An isoleucine on one helix of the target, a regulatory protein from an unclassified Caudoviricetes virus, sits amid a site of helices and a short loop. The binder is an antibody Fv.

Target: MPRLAKSKEDKQRQSLVDAIDLYMIGKIRSGADSRTAARSLGIPYSTLNKRRQNPGSFTLREIQFIANVLNVSVPSLLGEKD

Starting design: VH: QVQLQQSDAELVKPGASVKISCKASGYTSTDSFMHWVKQKPEQGLEWIGYIELSDGDTKYNEKFKGKATLTADKSSSTAYMQLNSLTSEDSAVYFCKMSNDDYWGQGTTLTVSS VL: DIVMTQSQKFMSTSLGNRVSVTCKASQNIIYDLAWFQQKPGQSPKTLIYSITYRASGVPDRFTGSGSGTDFTLTINNVQSEDLAEYFCQQFENGHMTFGGGTKLEIK

Here is the predicted structure of the unmutated complex.
């Protein structure tokens, strides 16, 4: 099935997932398993996987914590200019 | 570049214990995990466990709880695996590996022979 | 634990060919799948980590792909030094497990 044209919200959601995935890959490269890496983002791994499949389901608290761990602003995490 | 240098091959009698070392050189980070892996000839690989070099936290494959004890000396960048109550089933090549950047130690052959 | 299955123990090829080594997981793997190479009498060498990322110094002719439960190591333009055994490895859920290995041979 071809992918639908991306909305603004879809681009924001993709930016969030990309940032999370980059962080996860970096932690795995340093030796963490996926569960350990997810805990460092403040989210259980099973929850993170569910959120990644439907990024609109991230709570504001989760997004704020992730932004803090990644040392970026929430707008920046969502692919926006500060 | 990280290099992992393991201690020499061991020939020991059943019931003994051994301690295998794995020294990392060129390594500057303390947040890495050192894994230990068992390989018997013509057989697959088994994960024994890991030690997190930053804080000494360990995790073991259930099969190896009581058999293996993982420790580390942070100041020398050396990890250790002690194997207890050795039997012929423990005869294998043992590898350390770092999950960073792809390096495996050269292996330490353990032979348990009466 | 996640069981990793490499259904082919042996594969035969000629120099210059393209081969694909497959690995099937008993559960989904999202991040932590690796491939490594082992030659007789030598220690393993990591080729691919995190499904698709080449380790330092690994030639571009090695590529990793896949998602879910199905993963592939592809070796393009096979050379004599590629004749080895190849293993997949996962560490997704904090328990590392390995595929049984696939030996690559020249026909």
């Amino acid at each position: 099935m071809p992918r639908l044209a991306k909305s603004k919200e879809d681009k924001q959601r993709q930016s969030l997932v990309d940032a999370i995935d980059l962080y996860m890959i970096g932690k795995i490269r340093s030796g963490a398993d996926s569960r350990t890496a997810a805990r460092s983002l403040g989210i259980p791994y099973s929850t993170l996987n569910k959120r990644r499949q439907n990024p609109g389901s991230f709570t504001l608290r989760e997004i704020q914590f992730i932004a803090n761990v990644l040392n970026v602003s929430v707008p920046s995490l969502l692919g926006e200019k500060d | 570049q990280v290099q992992l240098q393991q201690s020499d091959a061991e020939l020991v009698k059943p019931g003994a214990s051994v301690k295998i070392s794995c020294k990392a050189s060129g390594y500057t980070s303390t947040d890495s995990f050192m894994h230990w892996v068992k390989q018997k000839p013509e057989q697959g690989l088994e994960w024994i466990g890991y030690i997190e070099l930053s804080d000494g936290d360990t995790k073991y494959n259930e099969k190896f709880k009581g058999k293996a004890t993982l420790t580390a000396d942070k100041s020398s960048s050396t990890a250790y695996m002690q194997l207890n109550s050795l039997t012929s089933e423990d005869s294998a090549v043992y590898f350390c590996k770092m999950s960073n950047d792809d390096y495996w130690g050269q292996g330490t052959t353990l032979t348990v022979s009466s | 634990d996640i069981v990793m299955t490499q259904s082919q123990k042996f594969m035969s090829t000629s120099l210059g060919n393209r081969v694909s080594v497959t690995c099937k997981a008993s559960q989904n793997i999202i991040y932590d799948l690796a491939w490594f190479q082992q030659k007789p009498g030598q220690s393993p060498k990591t080729l691919i980590y995190s499904i698709t990322y080449r380790a330092s110094g690994v030639p571009d002719r090695f590529t990793g792909s896949g998602s879910g439960t199905d993963f592939t190591l592809t070796i393009n333009n096979v050379q004599s030094e590629d004749l080895a055994e190849y293993f997949c490895q996962q560490f997704e859920n904090g328990h590392m497990t390995f595929g049984g290995g696939t030996k690559l041979e020249i026909k």

Structures and binding effects alike are computed, not measured, and may be mistaken. Numbering runs sequentially along each chain. Heavy and light residues belong to the antibody, and each step mutates the parent, the best design so far.

## Step 1

Light Ile30 grazes target Tyr45, Asn49 and Arg52. Light Tyr31 hydrogen-bonds to target Asp21 and Arg52 and packs against both, plus Met24, Ile28 and Tyr45. Is light isoleucine 30 to histidine with light tyrosine 31 to leucine a gain, a loss or neutral?

A large predicted loss. No reliable pose emerges. Leucine may cover this broad patch poorly, though either mutation could be responsible.

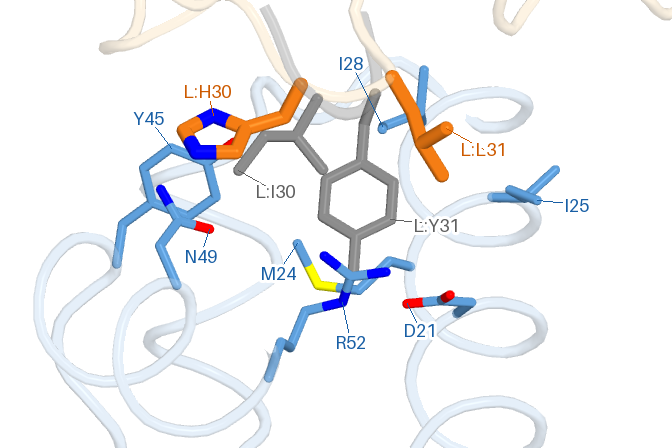
Light Leu31 and His30, overlaid on the parent's pose near target Ile28, Tyr45 and Arg52, with old side chains gray, new ones orange and target residues blue. Here and below, any dashes link polar atoms that lie close in one sampled model; a bond that most other predictions lack is treated as absent in the text.

## Step 2

Heavy Asp101 forms a salt bridge with target Arg29, light Tyr53 rests on target Ile25, and light Asn93 skims target Asp33, Arg35 and Tyr45. How does combining heavy aspartate 101 to glutamate, light tyrosine 53 to arginine and light asparagine 93 to leucine compare with the parent?

Predicted affinity falls far short. Without a trustworthy pose, the cause stays open.

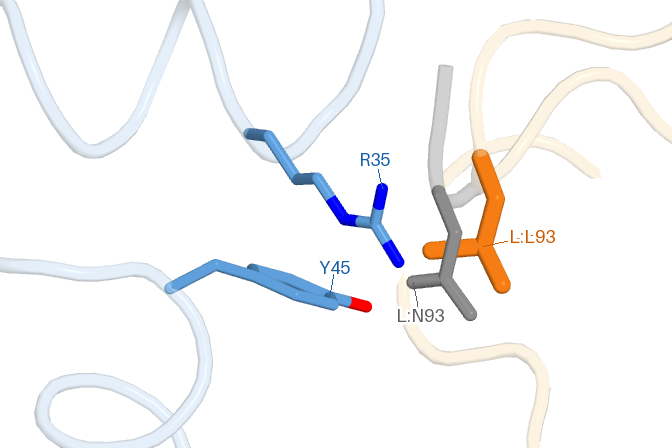
Light asparagine 93 to leucine, with target Arg35 and Tyr45.

## Step 3

Heavy Ser99 brushes target Arg29 and Gly31, light Tyr31 spans the patch around target Ile28, and light Ser50 meets target Ile25. Would you expect heavy serine 99 to phenylalanine, light tyrosine 31 to histidine and light serine 50 to lysine to help?

No, they should greatly hinder engagement. The model finds no convincing placement; enlarging the serines may crowd the interface.

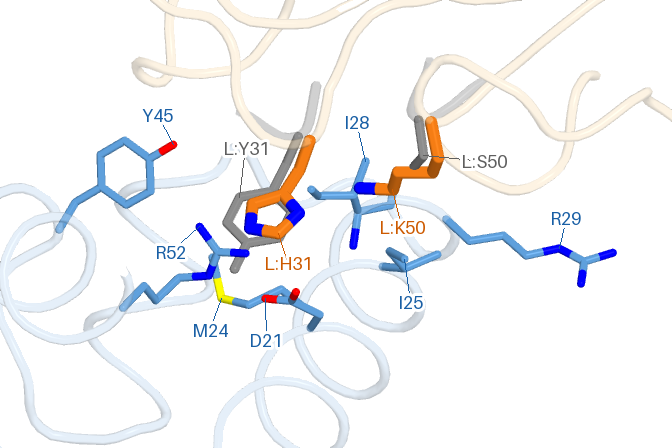
Light His31 and Lys50, overlaid on the parent's pose near target Ile25, Ile28 and Arg52.

## Step 4

Light Tyr53 lies against target Ile25, while light Asn93 grazes target Asp33, Arg35 and Tyr45. Do light tyrosine 53 to arginine and light asparagine 93 to threonine gain affinity?

No, predicted affinity drops. The arginine still meets Ile25, and the threonine no longer reaches Tyr45. A ring may suit nonpolar Ile25 better than a charged chain, but neither mutation is tested alone.

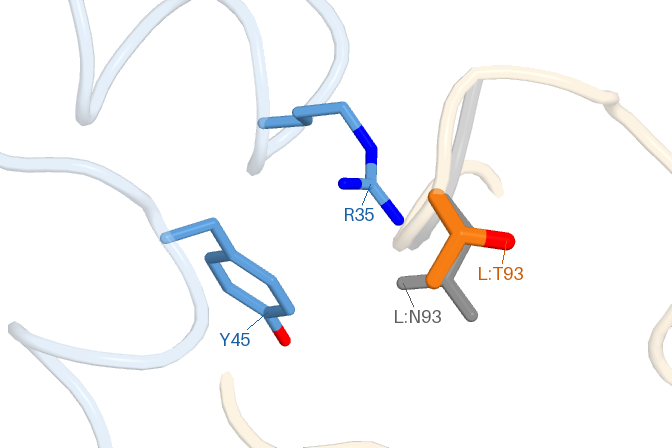
Light asparagine 93 to threonine, with target Arg35 and Tyr45.

## Step 5

Heavy Asp55 has no stable contact, heavy Ser99 skims target Arg29 and Gly31, and light Tyr31 both packs and hydrogen-bonds to target Asp21 and Arg52. What is the effect of heavy aspartate 55 to asparagine, heavy serine 99 to glycine and light tyrosine 31 to phenylalanine?

Positive, in the prediction, and all three carry forward. Light Phe31 keeps the packing without the hydroxyl's bonds, heavy Gly99 also grazes target Ser30, and heavy Asn55 stays clear. Heavy Phe33, heavy His35 and light Glu92 gain hydrogen bonds to the backbone of target Ser30, Gly31 and Arg35, respectively. Glycine may permit a closer fit, though credit cannot be divided.

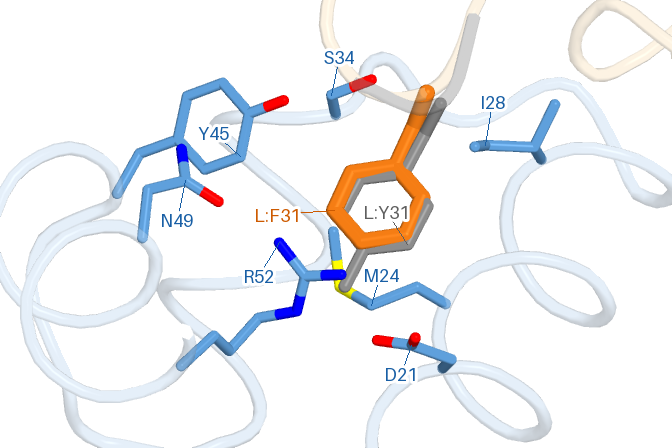
Light tyrosine 31 to phenylalanine, with target Asp21, Met24, Ile28 and Arg52.

## Step 6

Neither heavy Thr28 in CDR-H1 nor light His95 in CDR-L3 touches the target steadily. How would heavy threonine 28 to isoleucine and light histidine 95 to proline change engagement?

They strengthen modelled engagement and join the parent. Neither makes steady contact, but heavy Lys59 gains a salt bridge with target Asp33 and light Asn93 packs against target Arg35. Light Glu92 and Gly94 lose backbone hydrogen bonds. The effect seems indirect, perhaps through proline reshaping its loop.

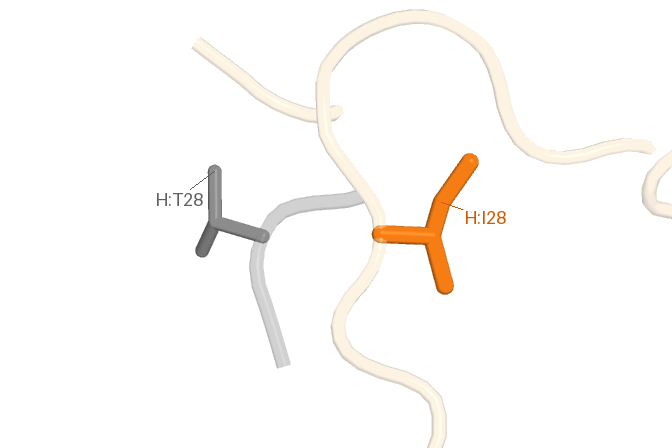
Heavy threonine 28 to isoleucine, the old binder overlaid on the new pose, with no target residue close enough to draw.

## Step 7

Light Asp32 in CDR-L1 packs against target Ile28. Is light aspartate 32 to histidine a gain, a loss or neutral?

A large computed loss. Histidine keeps Ile28 and adds hydrogen bonds to target Ser34 and Tyr45, so contacts do not explain it. Aspartate's small size or charge may matter.

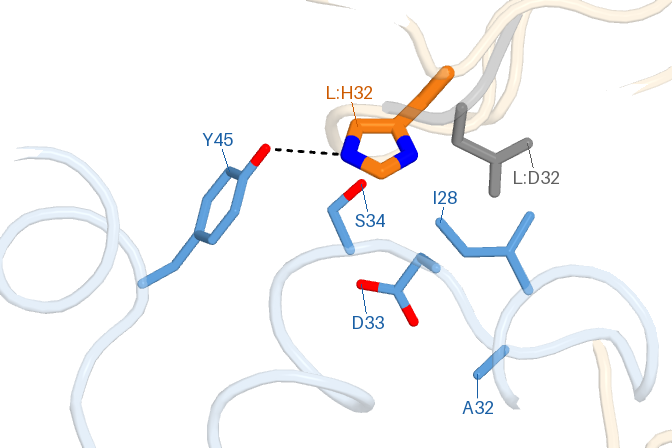
Light aspartate 32 to histidine, with target Ile28, Ser34 and Tyr45.

## Step 8

Heavy Tyr50 brushes target Asp33 and Thr36. Light Phe91 packs against target Ala32 and Asp33 and bonds backbone to backbone with Ser34. How does heavy tyrosine 50 to asparagine with light phenylalanine 91 to tyrosine compare with the parent?

It falls far behind in predicted affinity, with no dependable pose. Removing one ring or adding a hydroxyl to the other may spoil the fit around the target's loop.

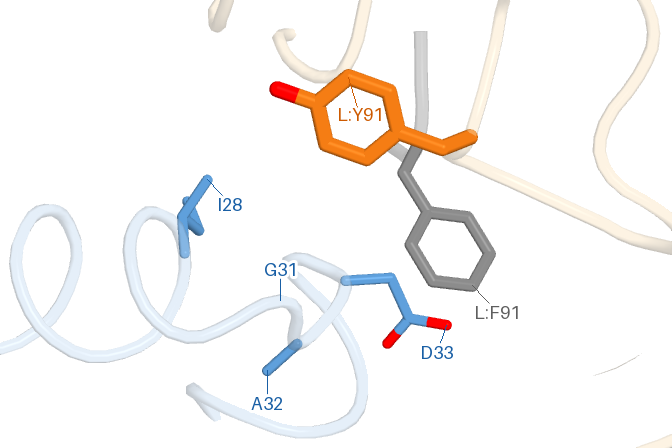
Light phenylalanine 91 to tyrosine, with target Ala32 and Asp33.

## Step 9

Light Glu92 hydrogen-bonds to target Ser34 and Tyr45 and packs against the latter. Would you expect light glutamate 92 to methionine to help?

No, it should hinder engagement severely. Methionine keeps the packing and gains a backbone bond with target Arg35, but loses both original hydrogen bonds. The two target hydroxyls probably favor a carboxylate partner.

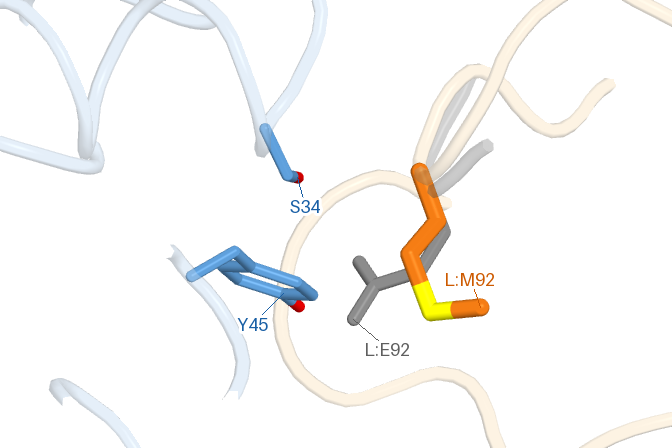
Light glutamate 92 to methionine, with target Ser34 and Tyr45.

## Step 10

Heavy Phe33 covers target Ser30, Gly31 and Ala32, light Phe31 the patch around target Ile28, and light Tyr53 target Ile25. Do heavy phenylalanine 33 to asparagine, light phenylalanine 31 to tyrosine and light tyrosine 53 to arginine raise affinity?

No, modelled affinity drops sharply. Light Tyr31 regains its hydrogen bonds and light Arg53 retains Ile25. Heavy Asn33 bonds to Gly31's backbone but packs only on that residue. New polar bonds may not repay lost ring packing.

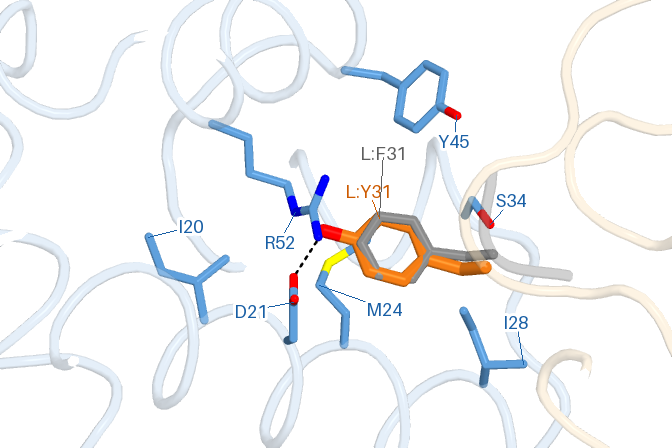
Light phenylalanine 31 to tyrosine, with target Asp21, Ile28 and Arg52.

## Step 11

Heavy Asp57 lacks steady contact, heavy Gly99 skims target Arg29 to Gly31, and light Phe31 covers its usual patch. What is the effect of heavy aspartate 57 to asparagine, heavy glycine 99 to tyrosine and light phenylalanine 31 to tyrosine?

Strongly negative, as computed. Heavy Asn57 stays clear, and heavy Tyr99 presses on target Ile28, Arg29 and Gly31. Light Tyr31 regains its hydrogen bonds but stops packing against target Tyr45 and Arg52. Bulk at heavy 99 may displace the target, echoing step 3.

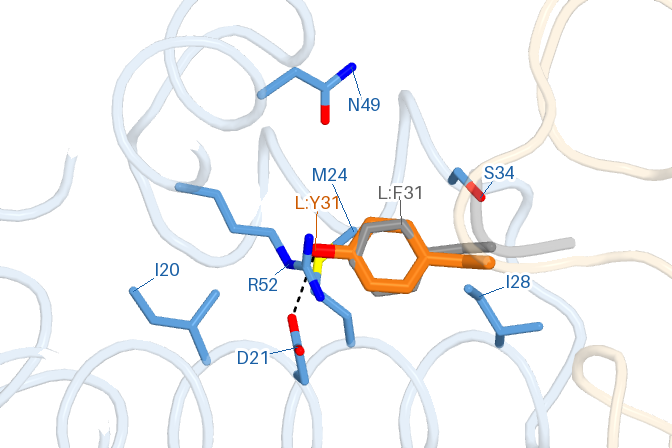
Light phenylalanine 31 to tyrosine, with target Asp21, Met24 and Arg52.

## Step 12

Heavy Phe33 lies over target Ser30 to Ala32, its backbone bonded to Ser30. How would heavy phenylalanine 33 to alanine change engagement?

It greatly weakens predicted engagement, leaving no credible pose. This lone mutation suggests that the ring anchors the target's loop, where glycine leaves the backbone accessible.

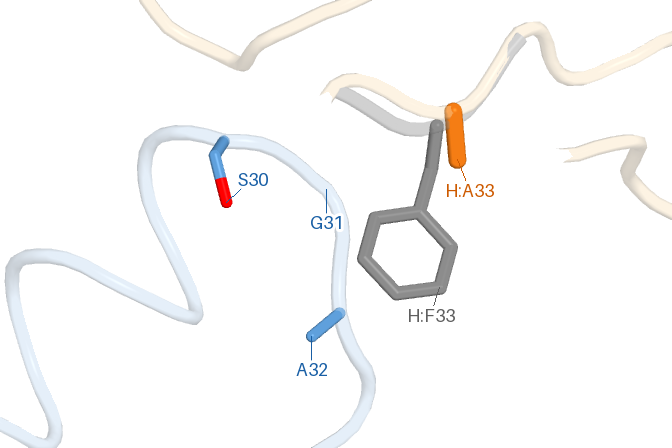
Heavy phenylalanine 33 to alanine, with target Ser30, Gly31 and Ala32.

## Step 13

Light Asp32 meets target Ile28, and light Tyr49, in the framework, meets target Arg29. Is light aspartate 32 to isoleucine with light tyrosine 49 to tryptophan a gain, a loss or neutral?

A large predicted loss. Both touch more of the target, yet light Phe31 loses target Arg52 and light Ser50 loses target Ile25. The added bulk may dislodge neighbors.

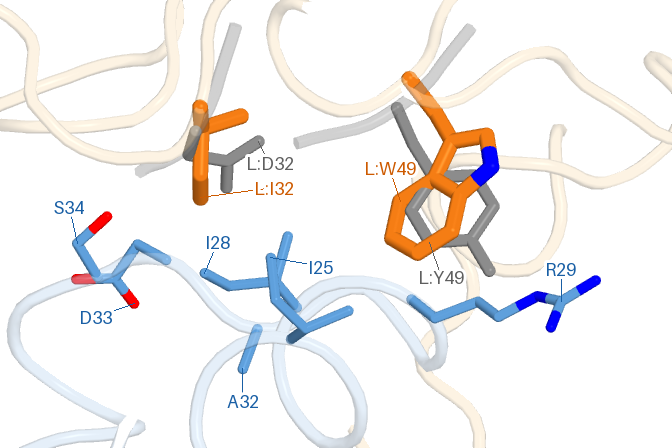
Light aspartate 32 to isoleucine and tyrosine 49 to tryptophan, with target Ile25, Ile28 and Arg29.

## Step 14

Light Glu92 hydrogen-bonds to target Ser34 and Tyr45. How does light glutamate 92 to aspartate compare with the parent?

It outperforms the parent in predicted affinity and is kept. Aspartate preserves both bonds and the Tyr45 packing. Heavy Tyr50 gains hydrogen bonds to target Asp33 and Thr36, while some packing on target Ser30, Ala32 and Arg35 disappears. The shorter acid may seat the target better.

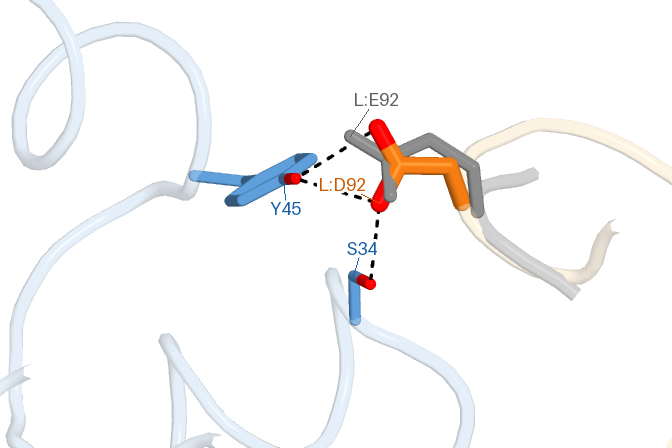
Light glutamate 92 to aspartate, with target Ser34 and Tyr45.

## Step 15

Heavy Phe33 covers target Gly31 and Ala32, light Phe31 the Ile28 patch, and light Asp92 bonds to target Ser34 and Tyr45. Would you expect heavy phenylalanine 33 to asparagine, light phenylalanine 31 to tyrosine and light aspartate 92 to glutamate to help?

No, they should hinder engagement considerably. Heavy Asn33 loses Ala32, light Tyr31 trades some packing for hydrogen bonds, and light Glu92 keeps its partners. Heavy Tyr50's bonds vanish. Any of these shifts could contribute.

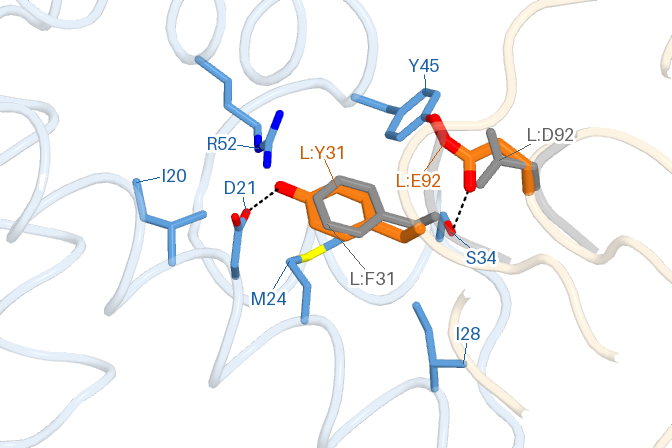
Light phenylalanine 31 to tyrosine and aspartate 92 to glutamate, with target Ile28, Ser34 and Tyr45.

## Step 16

Heavy Phe33 packs against target Gly31 and Ala32 and bonds to Ser30's backbone. Does heavy phenylalanine 33 to leucine improve affinity?

No, computed affinity falls steeply. Leucine meets target Asp33 and Thr36 instead, and heavy Tyr50 loses its bonds to them. Apparently a flat ring matters beyond hydrophobicity.

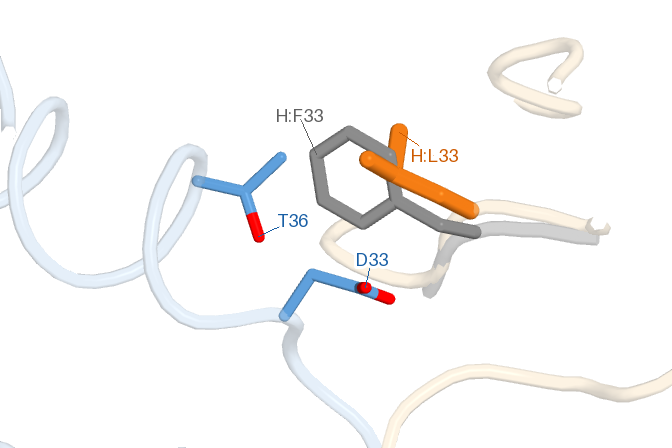
Heavy phenylalanine 33 to leucine, the old binder overlaid on the new pose, with target Asp33 and Thr36.

## Step 17

Heavy Lys59 forms a salt bridge with target Asp33, and light Asp32 touches target Ile28. What is the effect of heavy lysine 59 to histidine with light aspartate 32 to tryptophan?

Strongly negative in the model. Histidine merely grazes Asp33. Tryptophan spreads across target Met24, Ile28, Asp33, Ser34 and Ala37 and bonds to Tyr45, while light Phe31 loses Tyr45 and Arg52. Crowding and the missing salt bridge are both plausible causes.

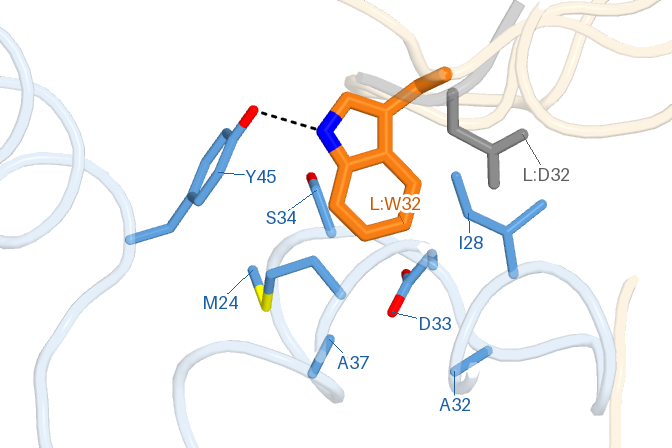
Light aspartate 32 to tryptophan, with target Met24, Ile28 and Tyr45.

## Step 18

Light Phe31 and Asp32 share target Ile28, and light Asp92 bonds to target Ser34 and Tyr45. How would light phenylalanine 31 to glutamine, aspartate 32 to methionine and aspartate 92 to tyrosine change engagement?

They weaken predicted engagement greatly. Glutamine makes no stable contact, methionine retains Ile28, and tyrosine bonds to Ser34 through its backbone but only packs against Tyr45. Losing the ring and both acids probably undermines the fit.

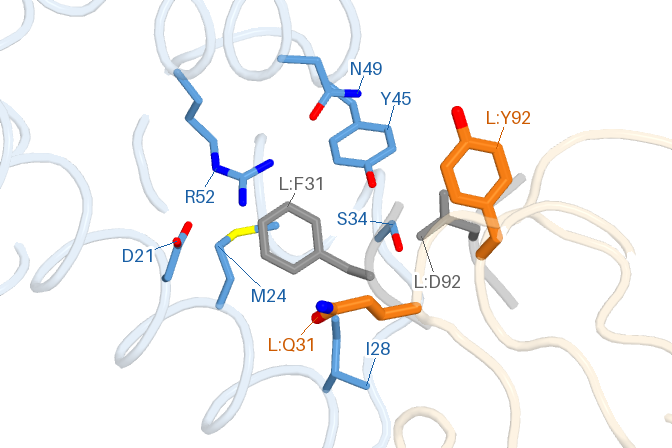
Light aspartate 92 to tyrosine and phenylalanine 31 to glutamine, with target Ile28, Ser34 and Tyr45.

## What the target wants

The best design comes from step 14 and is predicted to bind far better than the start, with a confidently modelled interface. It carries heavy Ile28, Asn55 and Gly99 and light Phe31, Asp92 and Pro95.

Final design: VH: QVQLQQSDAELVKPGASVKISCKASGYISTDSFMHWVKQKPEQGLEWIGYIELSNGDTKYNEKFKGKATLTADKSSSTAYMQLNSLTSEDSAVYFCKMGNDDYWGQGTTLTVSS VL: DIVMTQSQKFMSTSLGNRVSVTCKASQNIIFDLAWFQQKPGQSPKTLIYSITYRASGVPDRFTGSGSGTDFTLTINNVQSEDLAEYFCQQFDNGPMTFGGGTKLEIK

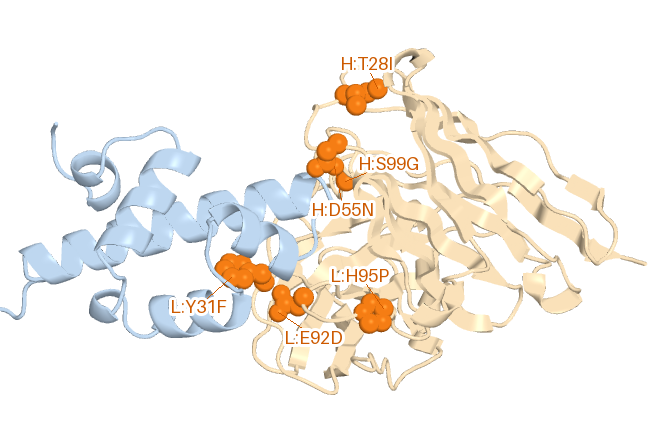
The final complex, with the target pale blue, the binder pale orange and mutated side chains as orange spheres.

The predictions favor phenylalanine at heavy 33 over target Gly31 and Ala32, and a short acid at light 92 facing target Ser34 and Tyr45. They also favor keeping aspartate at light 32 beside target Ile28. Single mutations support these three choices.

Combined mutations point, less firmly, to phenylalanine at light 31 on the patch around target Ile28, a tiny residue at heavy 99, tyrosine at light 53 against target Ile25, and heavy Tyr50 and Lys59 as polar partners for target Asp33.

The predictions disfavor removing the rings at heavy 33 and light 31, replacing the acid at light 92 with a nonpolar chain, and adding bulk at light 32 or heavy 99, even when that bulk brings extra contacts.